Researcher: The target is 6-carboxy-5,6,7,8-tetrahydropterin synthase from Ignavibacteriota.

Target sequence: MKIAKEFRWEMGHRLQCHKGKCYNLHGHSYKLLVEFSGGIEDNGMVLDYFDVKEIVGPIVEELDHAVIIYNKDTALLEAIKNLNSAHVVVNFESTAENLCRYFLKKIKEAKLPSNITDIMVKVYETENTYAEESVCLIDYSNHD

Starting minibinder: GNNNEDKKYLVLVFLYKDGKFILEREDGFDDKDDAHEAARYLREEYEKKYGEEKKYSVLVFKRQ

Backbone model:
């Protein structure tokens, strides 16, 4: 069974290696769709939506009204630090694809209930353009 | 002094030229909605002068 919740935030970024209009610092009204897959528990739920908010909300809140900065973009980092503007430093270019990987990593660290088997995220930079990534939480390779 | 130093939100205007950026304007606000309203007026103003090639941005960020 699958359940999902949406989150929205405003964030600035630039893609330092990009040779187009994304090279300049700019902002998006982002949307994140988070989907959890798993078994229905005795309470009739896969995962309570309040718990989804408590897991994912702080991750989104840290990015909201902030600049996400690739650590190799030293010019942007210095400028934003000198302004005392909210920012998050990362070791990747902030493409929608890499933001999917970032969210999956952060959500996976939250130690989800054992009935949860899969996470899927979609990151939208516009109303209708998105990147999607999934992770399986079940590791069958060890055969314990 | 700079009356923006203790404000919760910043409205920043950047101008772009030859792959470089210049901070054109910095305004501070305690209220997020006031910051977004100011940003809306500034976008309207800068669009008239710089909008043809999108040589500007107006961004609202929290103060760190």
């Amino acid at each position: 069974m699958k359940i999902a919740k949406e989150f929205r935030w405003e964030m600035g970024h630039r893609l330092q290696c990009h040779k187009g209009k994304c090279y300049n610092l700019h902002g998006h009204s982002y949307k994140l769709l988070v989907e959890f897959s798993g078994g229905i528990e005795d309470n009739g739920m896969v995962l309570d939506y309040f718990d989804v908010k408590e897991i994912v909300g702080p991750i989104v809140e840290e990015l909201d009204h902030a600049v996400i900065i690739y650590n190799k973009d030293t010019a942007l980092l210095e400028a934003i630090k000198n302004l005392n503007s909210a920012h998050v430093v990362v070791n990747f270019e902030s493409t929608a694809e890499n933001l999917c990987r970032y969210f999956l990593k952060k959500i996976k660290e939250a130690k989800l209930p054992s009935n949860i088997t899969d996470i899927m995220v979609k990151v939208y930079e516009t109303e209708n353009t998105y990147a999607e990534e999934s992770v399986c939480l079940i590791d069958y390779s060890n055969h314990d | 002094g700079n009356n923006n130093e203790d404000k919760k939100y910043l409205v920043l205007v950047f101008l772009y030229k030859d792959g470089k950026f210049i901070l054109e304007r910095e305004d501070g606000f305690d209220d997020k909605d006031d910051a977004h309203e100011a940003a809306r007026y500034l976008r309207e103003e800068y669009e008239k002068k710089y909008g043809e090639e999108k040589k500007y941005s107006v961004l609202v960020f929290k103060r760190q």

Modeller: The structures and binding outcomes here are all a model's predictions, not measurements.

Researcher: What does Leu23Lys + Ser57Thr do to the binder in the first trial?

Modeller: Predicted binding is far weaker. Originally, binder Leu23 rests against target Leu83, and binder Ser57 hydrogen-bonds to the backbone of target Leu25. The variant cannot be placed reliably. A charge beside a hydrophobic residue, or an extra methyl near the hydrogen bond, could be responsible.

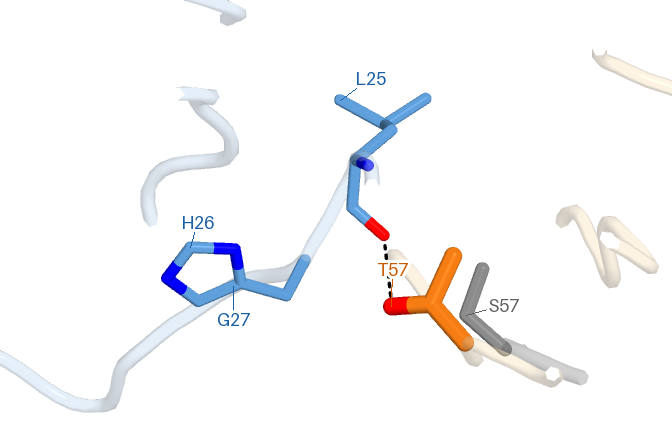
Ser57Thr near target Leu25, His26 and Gly27, with the old side chain gray, the new one orange and target residues blue. Throughout, dashed lines are the polar contacts of just the one model drawn; the description keeps to bonds found in a majority of the models.

Researcher: How about Arg63Asn?

Modeller: It is expected to hurt greatly. Binder Arg63 sits in a loop and only grazes target Leu83, Asn84 and Ala86. Such light contacts don't explain why the variant has no dependable bound structure.

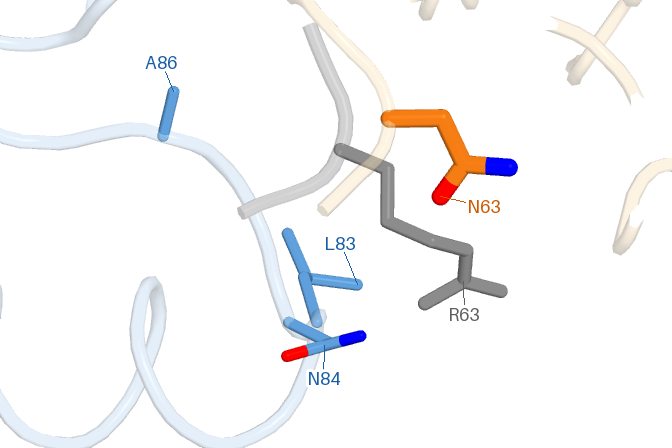
Arg63Asn beside target Leu83, Asn84 and Ala86.

Researcher: And Leu12Tyr + Phe14Pro, in the first strand?

Modeller: The pair is predicted to impair binding. The positions still touch target Leu83 and Leu25, respectively, and binder Glu53 gains contact with target Lys21. However, binder Leu10 leaves target Ser85, and binder Tyr16 loses its hydrogen bond to the target's Leu25 backbone. Proline may distort the strand, though its effect isn't isolated.

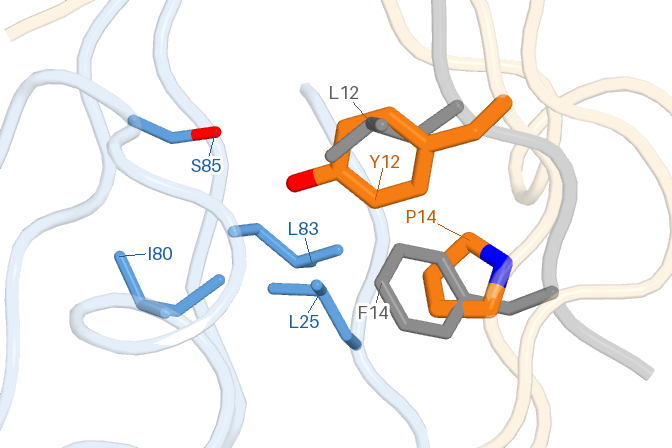
Leu12Tyr + Phe14Pro with target Leu25, Ile80, Leu83 and Ser85.

Researcher: What happens with Tyr16Leu, further along that strand?

Modeller: This variant is predicted to bind far worse, and its placement is uncertain. Binder Tyr16 touches target Asn24 and hydrogen-bonds to the target's Leu25 backbone. Leucine lacks the hydroxyl, which may matter in this template.

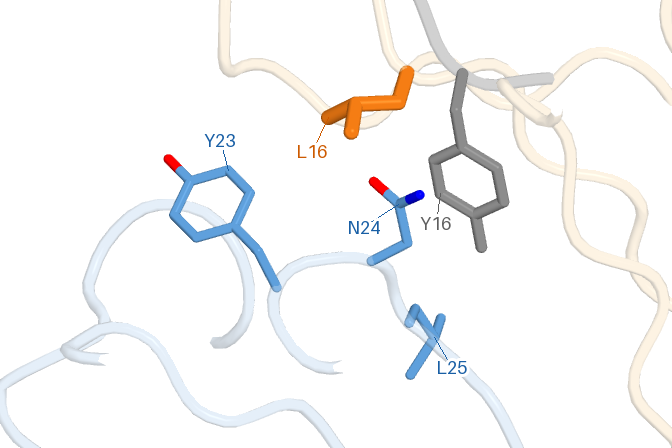
Tyr16Leu near target Tyr23, Asn24 and Leu25.

Researcher: What about Arg40Glu + Gln64Val?

Modeller: It is far inferior by the score, with no reliable docking. Binder Arg40, in the helix, has no consistent target contact. The binder's terminal Gln64 pairs backbones with target Asn84 and hydrogen-bonds to target His87. Losing that polar side chain could matter, as could reversing the charge on the helix.

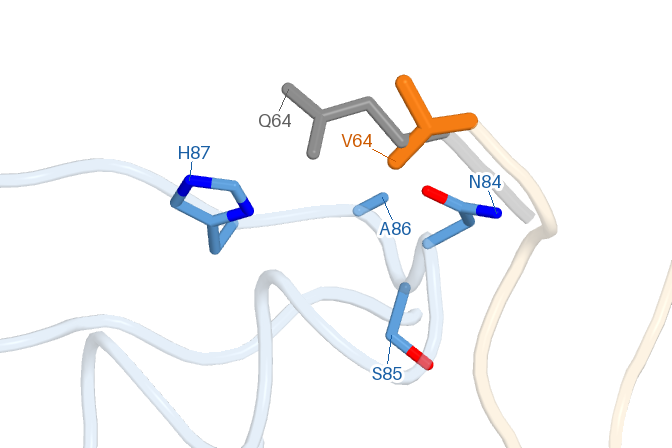
Gln64Val with target Asn84, Ser85, Ala86 and His87.

Researcher: How does Leu59Phe fare in the third strand?

Modeller: Predicted binding is much weaker. Binder Leu59 nestles against target Leu25 and His26. An aromatic ring may be too bulky there, but there is no trustworthy complex to confirm it.

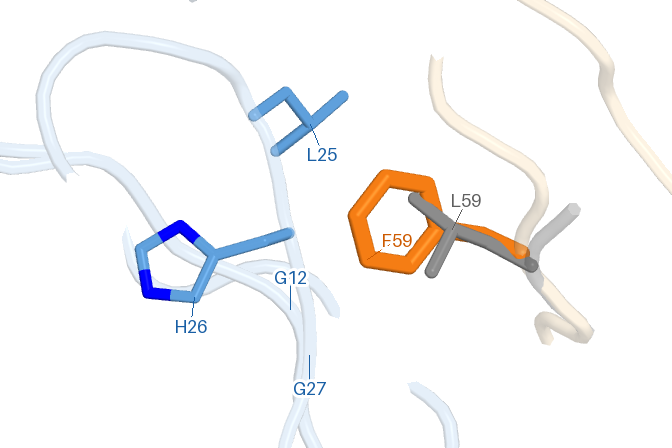
Leu59Phe among target Gly12, Leu25, His26 and Gly27.

Researcher: And Lys32Met, in the helix?

Modeller: Predicted binding is about the same, so the starting design remains the template. Methionine lies against target His65, which lysine only brushes, and binder Glu26 reaches target Leu83. Added contact need not bring a gain.

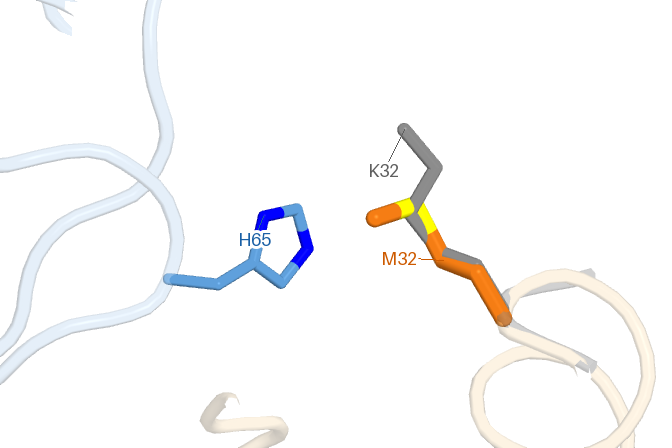
Lys32Met beside target His65.

Researcher: What does Phe61Leu do in the third strand?

Modeller: It is predicted to improve binding, and the variant becomes the template. Phenylalanine touches target Gly12, His65, Ala66 and Val67; leucine keeps the latter two and adds target Ser85. A smaller hydrophobic side chain may let the strand settle more comfortably.

Elsewhere, binder Phe14 reaches target Leu83, and binder Lys62 hydrogen-bonds to the target's Glu61 backbone. Binder Leu10, Leu12 and Phe21 lose contact with target Ser85, Leu83 and Arg14, respectively.

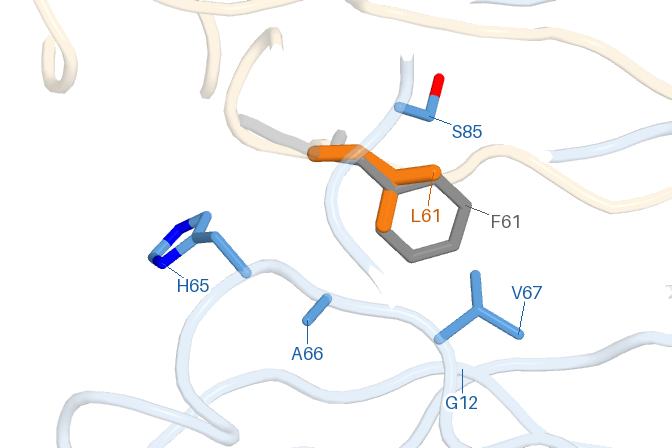
Phe61Leu with target Gly12, His65, Ala66, Val67 and Ser85.

Researcher: How about Glu24Met, in the second strand?

Modeller: Predicted binding is stronger, so this mutation joins the template. Neither residue contacts the target consistently, so any effect is presumably indirect. Binder Leu10 regains target Ser85, and binder Phe14 meets target Ile80. Binder Tyr16 trades its contacts with target Asn24 and Leu25 for a hydrogen bond to target Tyr23.

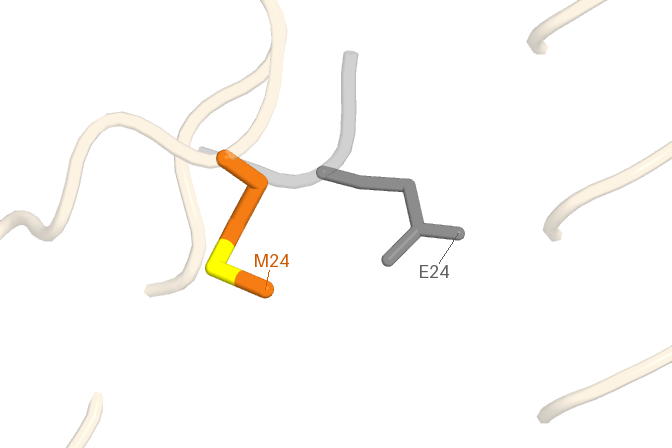
Glu24Met, with no target residue close enough to draw.

Researcher: What comes of Ser57Thr + Leu61Phe?

Modeller: Together they are expected to hurt badly, leaving no credible bound arrangement. In the template, binder Ser57 hydrogen-bonds to target Asn24 and the Leu25 backbone, while binder Leu61 touches target His65, Ala66, Val67 and Ser85. The starting design accommodates phenylalanine, so suspicion falls on threonine, though neither trial containing it isolates it.

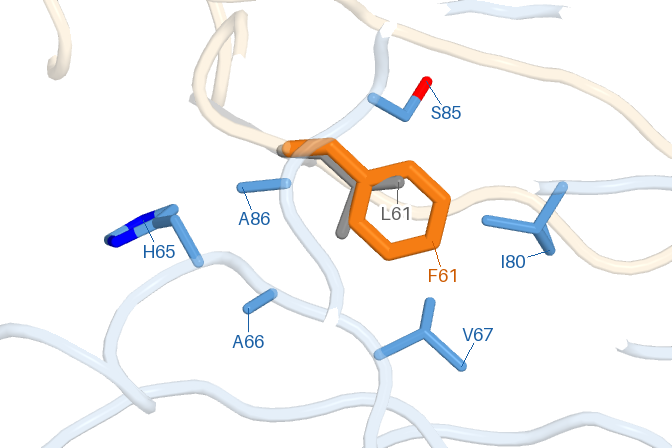
Leu61Phe with target His65, Ala66, Val67, Ile80, Ser85 and Ala86.

Researcher: And Leu61Glu alone?

Modeller: That is far inferior by the score. Glutamate retains contact with target Val67 and Ser85 but loses His65 and Ala66, and binder Ser57 loses its hydrogen bond to target Asn24. Partly burying a charge in a site suited to leucine is probably costly.

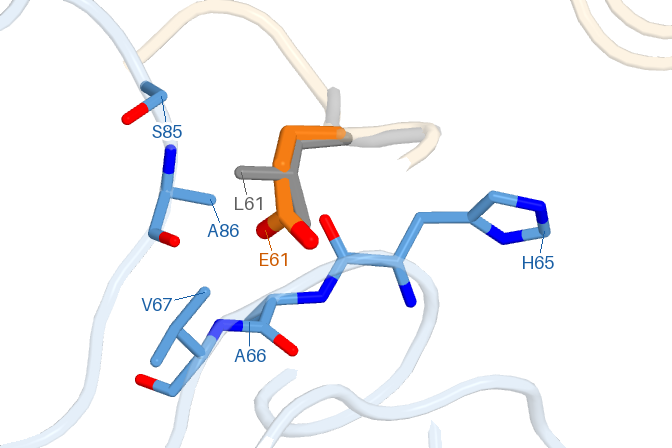
Leu61Glu among target His65, Ala66, Val67, Ser85 and Ala86.

Researcher: What about Val60Leu + Leu61Ser?

Modeller: The variant is predicted to bind much worse. Binder position 60 still touches target His65, but serine replaces Leu61's packing with a hydrogen bond to target Ser85. Binder Leu59 shifts from target His26 to Val67, and target Asn24 bonds to the binder's Lys54 backbone instead of its Ser57. Lost hydrophobic packing is a plausible cause, although Val60Leu may contribute.

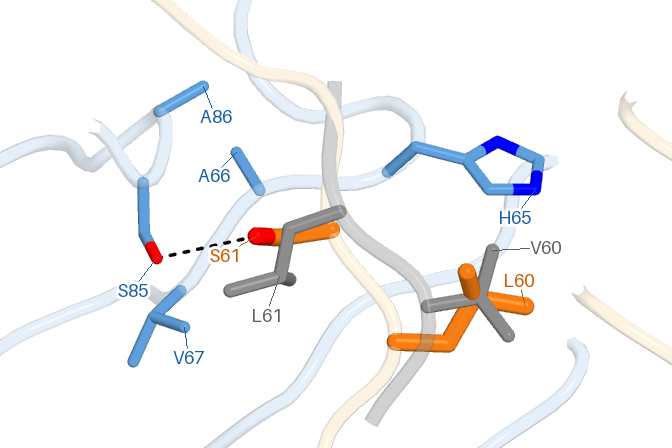
Val60Leu + Leu61Ser with target His65, Ala66, Val67, Ser85 and Ala86.

Researcher: How does Asn2Tyr + Phe14Arg turn out?

Modeller: It is predicted to impair binding severely, and the binder's position becomes uncertain. Binder Asn2, in a loop, has no lasting target contact, whereas binder Phe14 lies against target Leu25, Ile80 and Leu83. Arginine probably suits that hydrophobic patch poorly, but the two mutations aren't separated.

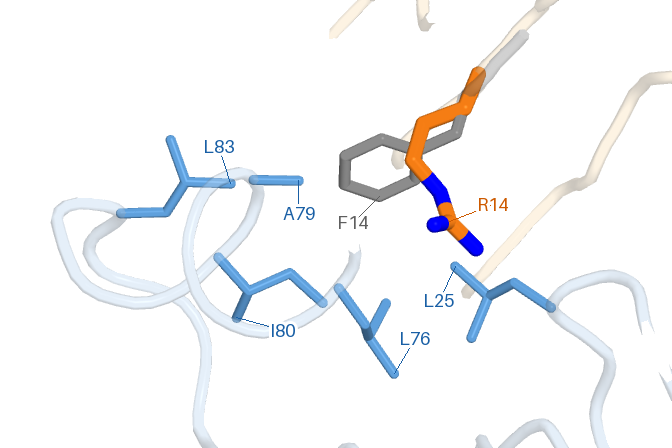
Phe14Arg, with the variant laid onto the earlier design's pose, near target Leu25, Leu76, Ala79, Ile80 and Leu83.

Researcher: What does Lys32Gln do?

Modeller: Predicted binding is essentially unchanged, and the template stays. Both side chains lean on target His65, suggesting that this contact doesn't need a positive charge.

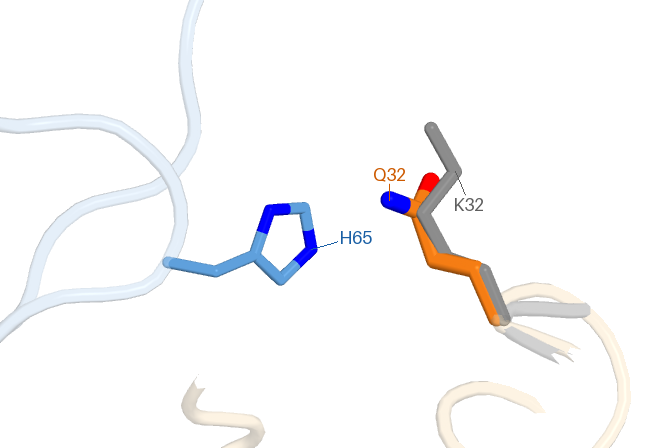
Lys32Gln beside target His65.

Researcher: And Tyr16Leu + Arg63Asn together?

Modeller: The pair is superior by the score, and both enter the template. Binder Leu16 gives up tyrosine's hydrogen bond to target Tyr23 but touches both Tyr23 and Asn24. Binder position 63 still only grazes target Asn84. Binder Leu59 gains contact with target Gly12, and binder Lys62 with target Ala86.

Each mutation alone is expected to hurt the starting design greatly. In this template, however, binder Tyr16 has already lost its bond to the target's Leu25 backbone, perhaps making it easier to replace. The contacts don't explain the tolerance of Arg63Asn, and neither mutation can take sole credit.

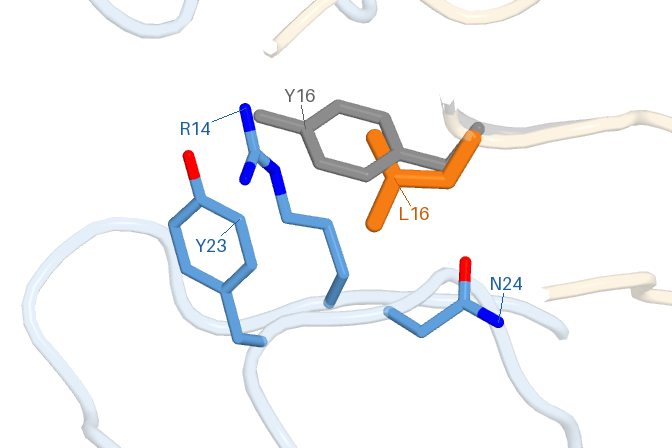
Tyr16Leu with target Arg14, Tyr23 and Asn24.

Researcher: What about Glu37Arg, in the helix?

Modeller: It is about level by the score and isn't kept. Neither residue engages the target steadily, which may be why reversing the charge matters little.

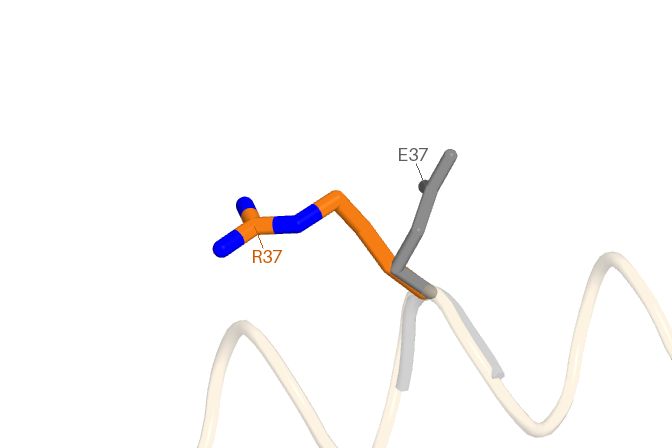
Glu37Arg, with no target residue near enough to show.

Researcher: What happens on restoring glutamate with Met24Glu?

Modeller: Predicted binding hardly changes, so methionine stays. Again, neither residue makes steady target contact. The binder's Lys54 backbone gains a hydrogen bond to target Asn24, while binder Leu59 loses target Gly12. Methionine's earlier advantage may depend on the surrounding sequence.

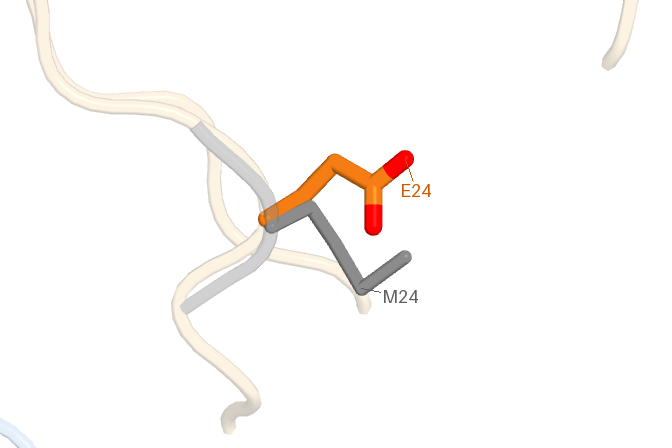
Met24Glu, with no target residue within drawing range.

Researcher: How does Ser57Tyr + Gln64Ser fare?

Modeller: Predicted binding is far weaker, and the template stands. Binder Tyr57 keeps contact with target Leu25 and adds packing and a hydrogen bond with target Asn24. Binder Ser64 keeps the backbone pairing with target Asn84 and contact with target Ala86, adding another bond to the Asn84 backbone.

Binder Phe21 gains target Ala79, but binder Phe14, Leu16 and Leu59 lose target Leu25, Asn24 and Gly12, respectively. The bulky tyrosine may displace its neighbours, though Gln64Ser could share the blame.

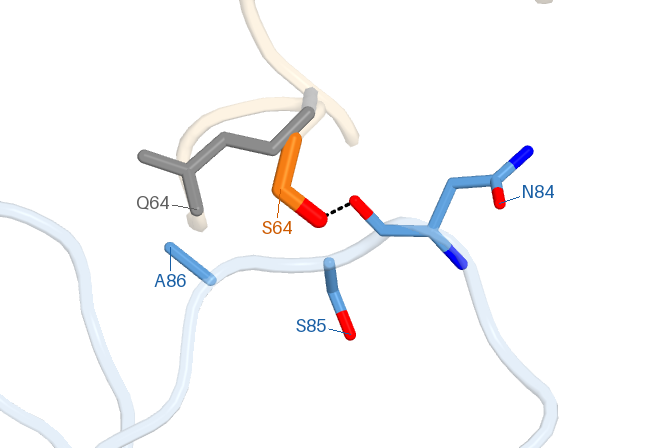
Gln64Ser beside target Asn84, Ser85 and Ala86.

Researcher: Which design is best overall?

Modeller: The one carrying Tyr16Leu + Glu24Met + Phe61Leu + Arg63Asn. It is predicted to bind far better than the start, with a confidently modelled interface.

Its sequence: GNNNEDKKYLVLVFLLKDGKFILMREDGFDDKDDAHEAARYLREEYEKKYGEEKKYSVLVLKNQ

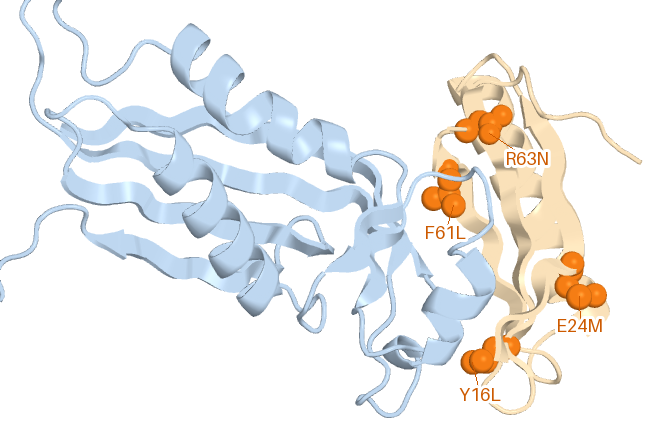
The whole final complex, with the target pale blue, the binder pale orange and side chains that differ from the start as orange spheres.

Researcher: What does this target want from a binder?

Modeller: The predictions favor a hydrophobic strand face secured by backbone hydrogen bonds. Binder Leu59 meets target Gly12, Leu25 and His26, while binder Leu61 meets target His65, Ala66, Val67 and Ser85. Leucine is preferred to phenylalanine at both positions. Binder Lys62 pairs backbones with target His65 and Ala86, as binder Gln64 does with target Asn84.

Around these, binder Phe14 covers target Leu25 and Ile80, binder Leu23 meets target Leu83, and binder Phe21 lies against target Arg14, Leu25, Ala75 and Leu76. Binder Tyr9, His36 and Val60 also engage target His65, although none of these surrounding residues is tested alone. Whether binder position 16 favors tyrosine or leucine seems to depend on context, while positions 32 and 37 tolerate the changes tried.

The predictions argue against glutamate at binder position 61. Less certainly, since the evidence comes from paired mutations, they favor keeping a small serine at 57 and glutamine at 64, and avoiding charge at 14 or 23, proline at 14 and serine at 61. They give no support to trading hydrophobic packing for extra hydrogen bonds at the heart of the interface.